Mutational analysis of a minibinder against a TraR/DksA zinc finger protein

The target is a TraR/DksA C4-type zinc finger protein from Actinomycetes, or possibly one domain of it. The site is mostly helical, with leucines, alanines and a phenylalanine among polar and charged residues.

Target sequence: MQDAPQEPARADVERHLADRCEQAAALETSLAADLDAIIRSSVGANADDEHDPEGSTIAFERAQVQALLEQARARRAELSRAMERVRDGSYGTCVSCGQQIAGERLEARPSVPTCIRCAR

Starting minibinder, 63 residues: SLDDDIKYATDEVKKAKEEGVEIDVKQGSAVKFSEEIKKKYTSEKDKRRIRKMLRDLLRLINQ

A model of the two together, with the target as the first chain:
């Protein structure tokens, strides 16, 4: 049986991904708090929110913050899957076509699951 | 200015999409997003909220 010949390199990638995952989790927490605050600020509003310019602004902000929160959750999941690929030895291989993902692409965006062609 | 902040974030989203990053902004295009914000958000309180939202979007792009 072969051990991973680049233990420091594998550990470096895992640590890098874990750091980014922690950053994504922090952003998720911040966005969830923002969304909760927006919802709480609208509870005391009258039923006339659609006629109130402040209500219309709040509705737009709520929708955008909700979308960002969903994307932060998806990003955290992508980072978690990338860490699993490091552990199972498939990191760096495009999950769609099986080719190697370019090193500069992984340097810039270490959690990507696909080469640039398949990501398009 | 808020206009500059919006333009910068819009350009960064476009770059990230060209690199294959999945980014879903509610408005669909940079121009429509900018126009809606300018029409609805004129107070300093509104501008601070939008700037924070743009900062969070940029954080997502850099992950």
């Amino acid at each position: 049986m072969q051990d991973a010949p680049q233990e420091p390199a594998r550990a470096d990638v895992e640590r890098h991904l874990a750091d980014r995952c922690e950053q994504a989790a922090a952003l998720e927490t911040s966005l969830a708090a923002d969304l909760d605050a927006i919802i709480r600020s609208s509870v005391g509003a009258n039923a006339d929110d659609e006629h109130d310019p402040e209500g219309s602004t709040i509705a737009f902000e709520r929708a955008q913050v909700q979308a960002l929160l969903e994307q932060a959750r998806a990003r955290r999941a992508e980072l978690s899957r990338a860490m699993e690929r490091v552990r199972d030895g498939s990191y760096g291989t495009c999950v769609s076509c099986g080719q190697q993902i370019a090193g500069e692409r992984l340097e810039a965006r270490p959690s990507v699951p696909t080469c640039i062609r398949c990501a398009r | 200015s808020l206009d500059d902040d919006i333009k910068y974030a819009t350009d960064e989203v476009k770059k990230a999409k060209e690199e294959g990053v999945e980014i879903d902004v509610k408005q669909g295009s940079a121009v429509k997003f900018s126009e809606e914000i300018k029409k609805k958000y004129t107070s300093e309180k509104d501008k601070r909220r939008i700037r924070k939202m743009l900062r969070d979007l940029l954080r997502l792009i850099n992950q």

All structures and binding outcomes here are computational estimates, and none has been measured. Each mutant is made from the parent, the best design up to that point, and compared with it. Mutated positions always belong to the binder.

V to P at position 21, with I to P at position 23, scores below the parent. Loop residue P21 keeps the valine's contact with target R109 and adds R105 and A108, but the binder shifts, and its E19 loses a salt bridge to R109 and a backbone hydrogen bond to R105. The prolines may constrain the loop unfavorably, though their effects cannot be separated.

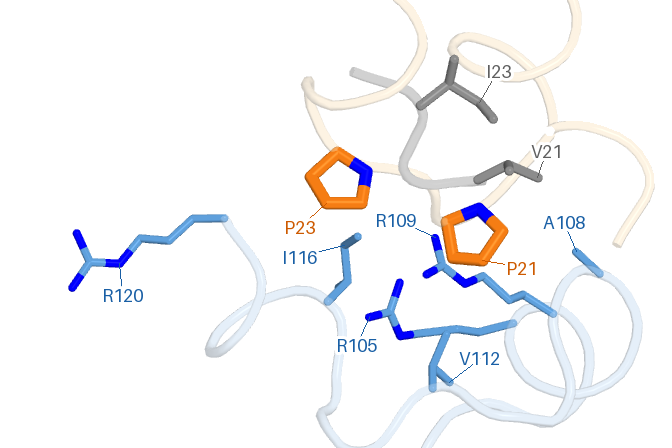
V to P at position 21 and I to P at position 23 near target R105, A108 and R109, with old side chains gray, new ones orange and target residues blue. Throughout, dashed lines are the polar contacts of just the one model drawn; the discussion ignores those that don't recur across predictions.

R to V at position 59 scores about level with the parent. Both side chains rest against target L27 from the third helix, suggesting that this contact needs a nonpolar surface more than a charge. The parent is kept.

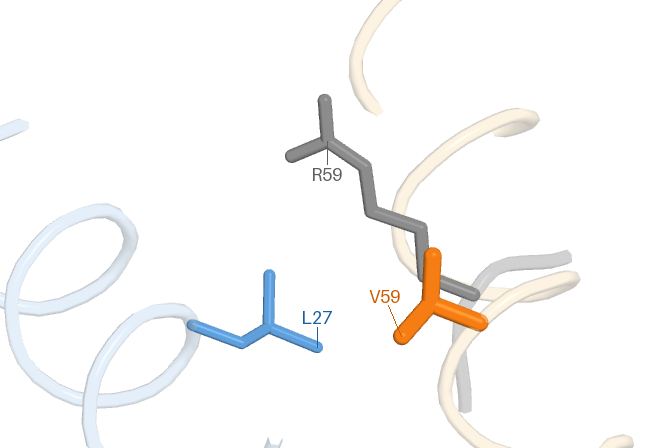
R to V at position 59, beside target L27.

Combining Y to W at position 41 with R to M at position 59 also leaves the score about unchanged. In its loop, W41 still meets target T57, but gives up the tyrosine's hydrogen bond to that residue's backbone and exchanges target F60 for E61. M59 only grazes target L27. New hydrogen bonds elsewhere, to target Q64 and Q71, may offset these losses. Neither mutation is retained.

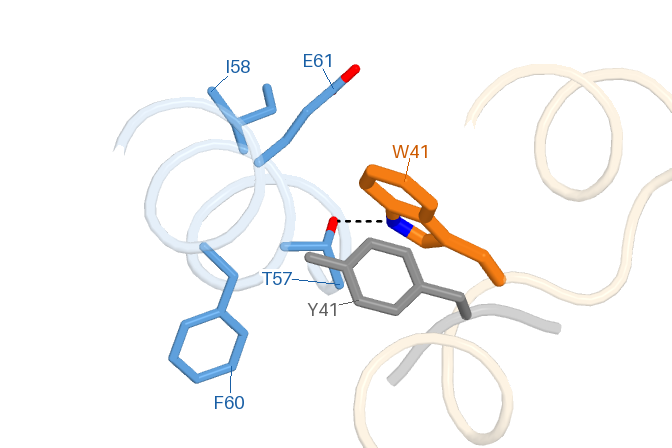
Y to W at position 41, with target T57, I58, F60 and E61.

The mutant with E to A at position 18 and L to I at position 57 scores on a par with the parent and is set aside. A18, in the first helix, gains a backbone hydrogen bond to target R120. I57, in the third, lies against target L68 as the leucine does, consistent with a conservative hydrophobic exchange.

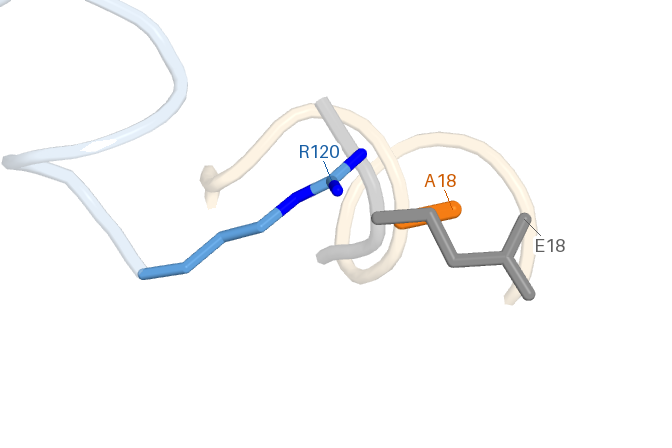
E to A at position 18, near target R120.

I to M at position 23, together with D to M at position 56, scores below the parent. M23 makes fuller contact with target Q71, while M56 in the third helix keeps target L31 but loses L27. Removing the aspartate's negative charge from beside target D34 looks helpful, so the lost packing or the loop mutation may outweigh that relief.

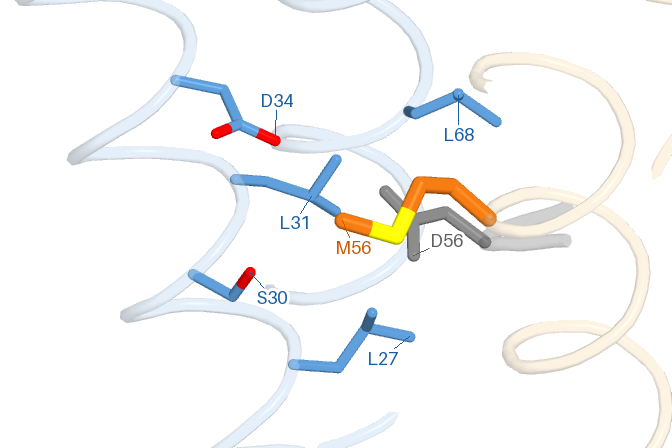
D to M at position 56, among target L27, L31 and D34.

With E to H at position 19 and I to W at position 23, the score falls far below the parent's. H19 touches target E104 and A108 from the first helix and keeps the backbone hydrogen bond to R105, but the salt bridge to R109 is gone. W23 finds no lasting partner on the target. The lost charge pair is a plausible cause, although the bulky tryptophan could contribute.

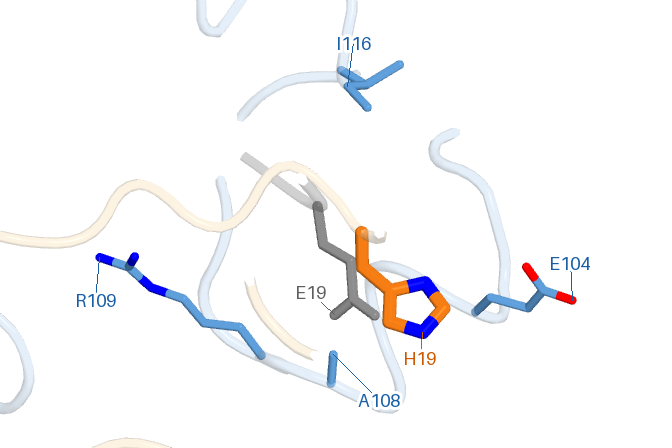
E to H at position 19, with target E104, A108, R109 and I116.

E to Q at position 19 plus K to S at position 52 likewise scores far below the parent. The original residues form salt bridges in separate parts of the site, binder E19 with target R109 and binder K52 with target D34. Neutral replacements cannot supply these charge pairs, which may be why the mutant cannot be placed reliably on the target.

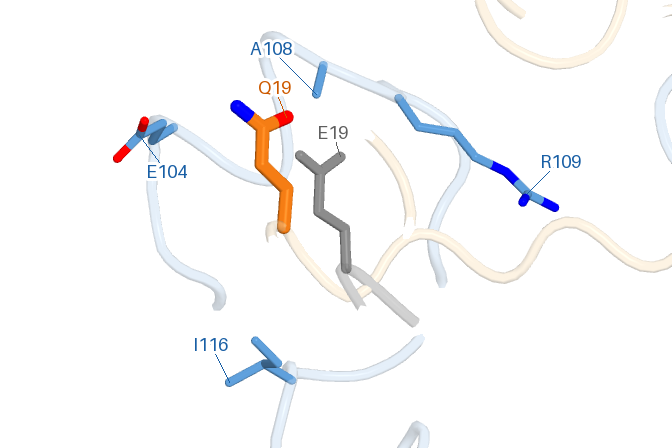
E to Q at position 19, with target E104, A108, R109 and I116.

Q to K at position 27 scores about the same as the parent, which stays in place. The glutamine, in the second helix, only brushes target Q64, and the lysine makes no consistent contact, so little appears to depend on this side chain.

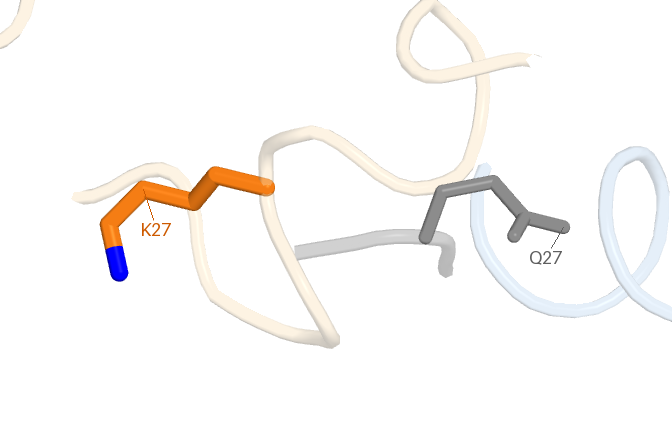
Q to K at position 27, with no target residue near enough to draw.

Pairing K to S at position 52 with R to A at position 59 gives a score below the parent's. Both third-helix side chains become shorter, leaving S52 without the salt bridge to target D34 and A59 scarcely reaching target L27. The drop is smaller than when S52 accompanies Q19, which hints that E19 matters in its own right.

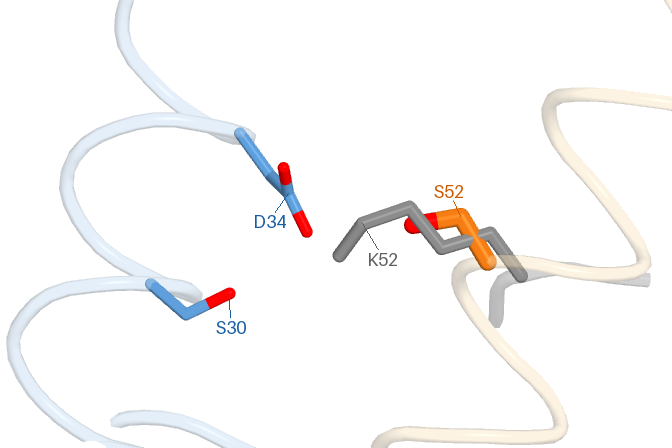
K to S at position 52, beside target S30 and D34.

L to H at position 60 scores far below the parent. The leucine extends from the third helix into a largely nonpolar patch formed by target L27, L68, Q71 and A72. A polar, flat imidazole probably fits this patch poorly, and the mutant has no dependable predicted binding arrangement.

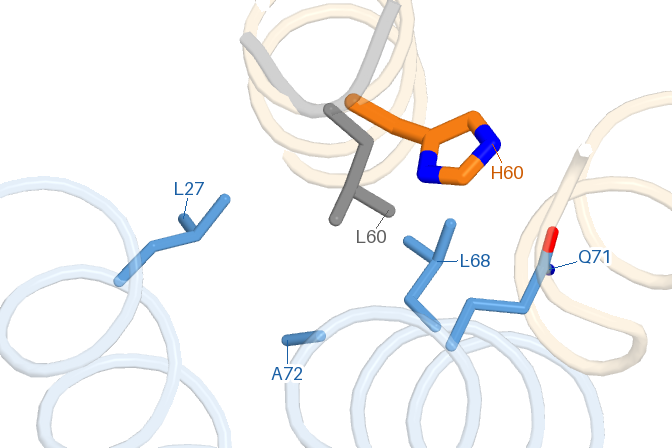
L to H at position 60, overlaid on the parent's pose with target L27, L68, Q71 and A72.

L to A at position 60 also scores far below the parent, and its placement is again uncertain. Alanine is nonpolar but presumably too short to span target L27 and L68. Taken with the histidine result, this suggests that the position needs both bulk and hydrophobicity.

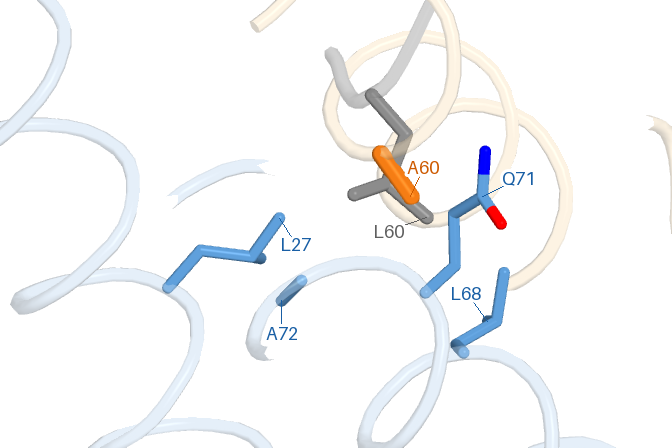
L to A at position 60, with target L27, L68, Q71 and A72.

K to F at position 26 scores above the parent. The contacts do not explain the gain: both residues merely skim target Q64 from the second helix, and binder L60 loses its contact with target L68. This mutant becomes the parent.

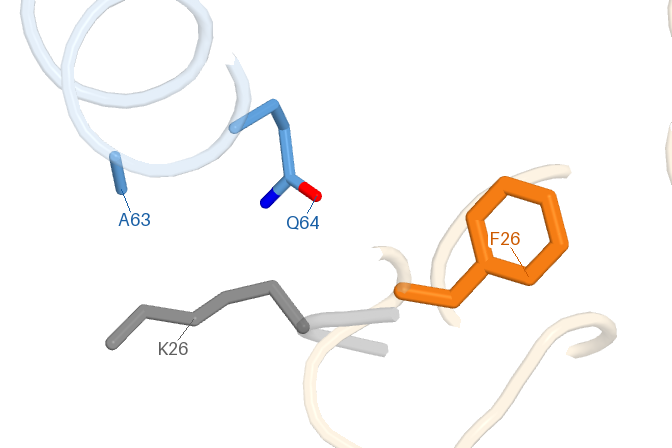
K to F at position 26, near target A63 and Q64.

Adding D to M at position 46 and Q to L at position 63 lifts the score above that of the new parent. At the binder's C terminus, L63 preserves the backbone hydrogen bond to target R20 and the contacts with Q23, A24 and R75, and now also leans against R20. Leucine may suit the aliphatic stems of these arginines. Position 46 has no persistent target contact before or after, but an indirect contribution cannot be excluded. Both mutations are carried forward.

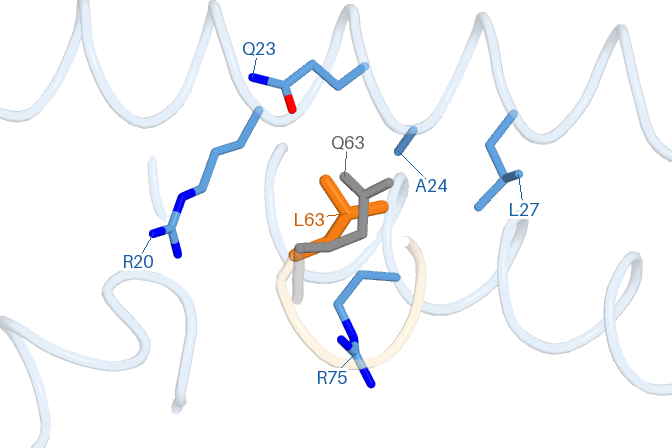
Q to L at position 63, among target R20, Q23, A24 and R75.

The mutant carrying I to V at position 23 and F to L at position 33 scores above its parent and replaces it. V23 stays off the target, and L33 in the second helix keeps target F60 while releasing Q64. Nearby, binder V25 settles against target A67 and Q71, and binder F26 reaches target L68. Hydrogen bonds to target Q71 and T57 are lost, as is the contact of binder I37 with F60. The smaller side chains may let the second helix seat better, though neither can be credited alone.

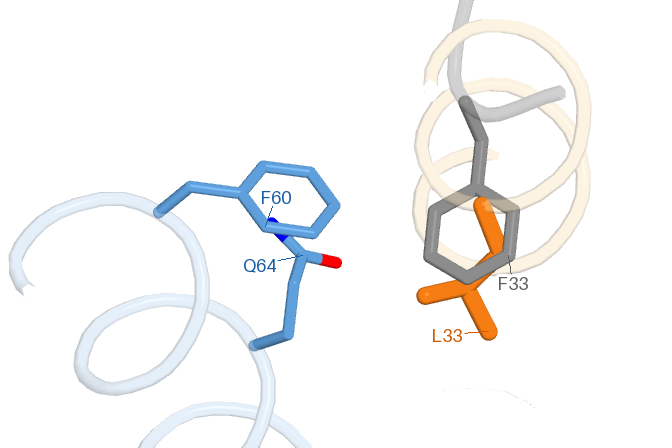
F to L at position 33, beside target F60 and Q64.

F to R at position 26 scores far below this parent. The phenylalanine lies against target L68 and Q71, whereas the arginine meets A67 instead. The binder moves, its V25 loses target A67 and Q71, and its K32 loses target Q64. Since phenylalanine also outscores lysine here, the position seems to prefer a hydrophobic ring to a flexible cation.

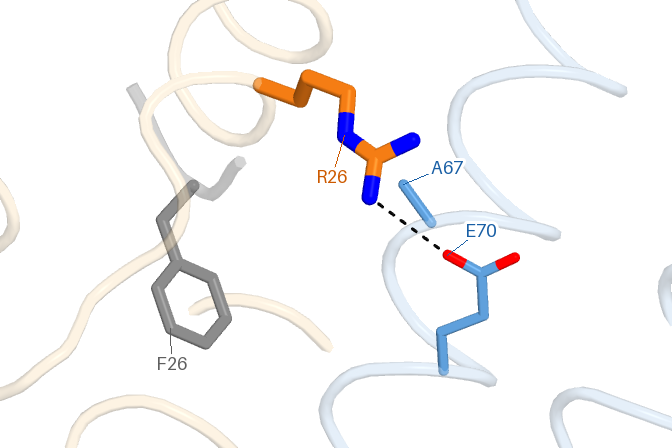
F to R at position 26, with target A67 and E70 and the parent overlaid on the mutant's pose.

E to G at position 19, combined with I to W at position 61, puts the score far below the parent's. G19 loses both the salt bridge to target R109 and the backbone hydrogen bond to R105, and glycine may also loosen the first helix. W61 rests against R109 but lacks the isoleucine's backbone hydrogen bond to it. The binder shifts, and its V25 and F26 lose packing. Either mutation could be responsible.

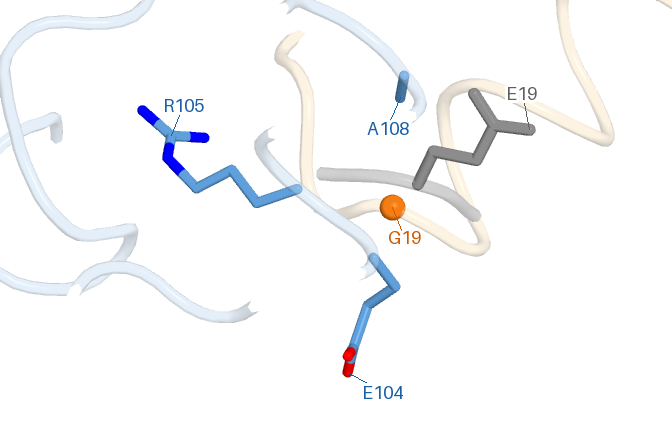
E to G at position 19, with target E104, R105 and A108 and the parent overlaid on the mutant's pose.

On its own, I to H at position 61 scores far below the parent. Near the end of the third helix, H61 loses the backbone hydrogen bond to target R109 and makes only glancing contact with R75. Binder E19 also loses its salt bridge, and binder V25 and F26 part from target A67 and L68, respectively. Because I61 meets the target through its backbone, its side chain may serve to hold the surrounding binder in position.

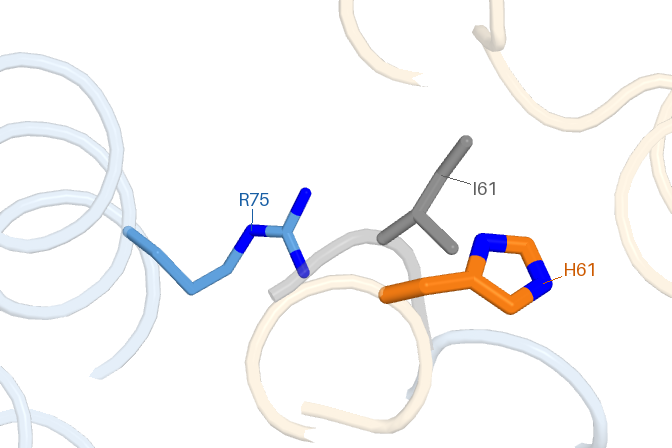
I to H at position 61, near target R75.

The best design is therefore the parent with I to V at position 23, K to F at position 26, F to L at position 33, D to M at position 46 and Q to L at position 63. It scores far above the starting design, and its interface is predicted with confidence.

Final sequence: SLDDDIKYATDEVKKAKEEGVEVDVFQGSAVKLSEEIKKKYTSEKMKRRIRKMLRDLLRLINL

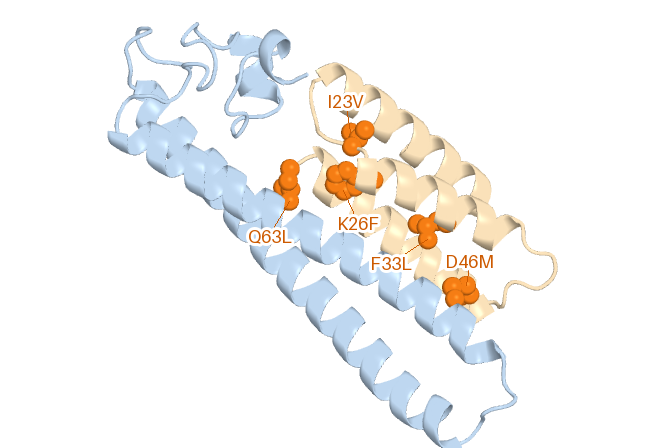
The final complex, with the target pale blue, the binder pale orange and side chains that differ from the start as orange spheres.

The predictions favor a binder that covers the target's helical leucines with nonpolar side chains. Binder L60 is central, contacting target L27, L68, Q71 and A72. Around it, binder F26, M53 and L57 meet L68, with isoleucine tolerated at 57, and binder V25 covers target A67 and Q71. The best design also places L63 against target R20 and R75, and L33 and M46 against target F60, although these residues arrive in paired mutations.

Around this core, the predictions favor complementary charges: glutamate at 19 for target R109 and lysine at 52 for target D34. Binder R49 pairs with target E61 but is untested. Positions 18, 27, 41 and 59 accept some substitutions without gain. The changes to avoid, as computed, are a small or polar residue at 60, a positive charge at 26 and replacement of I61. On the less direct evidence of paired mutations, the predictions also disfavor neutralizing 19 or 52, prolines at 21 and 23, and methionines at 23 and 56.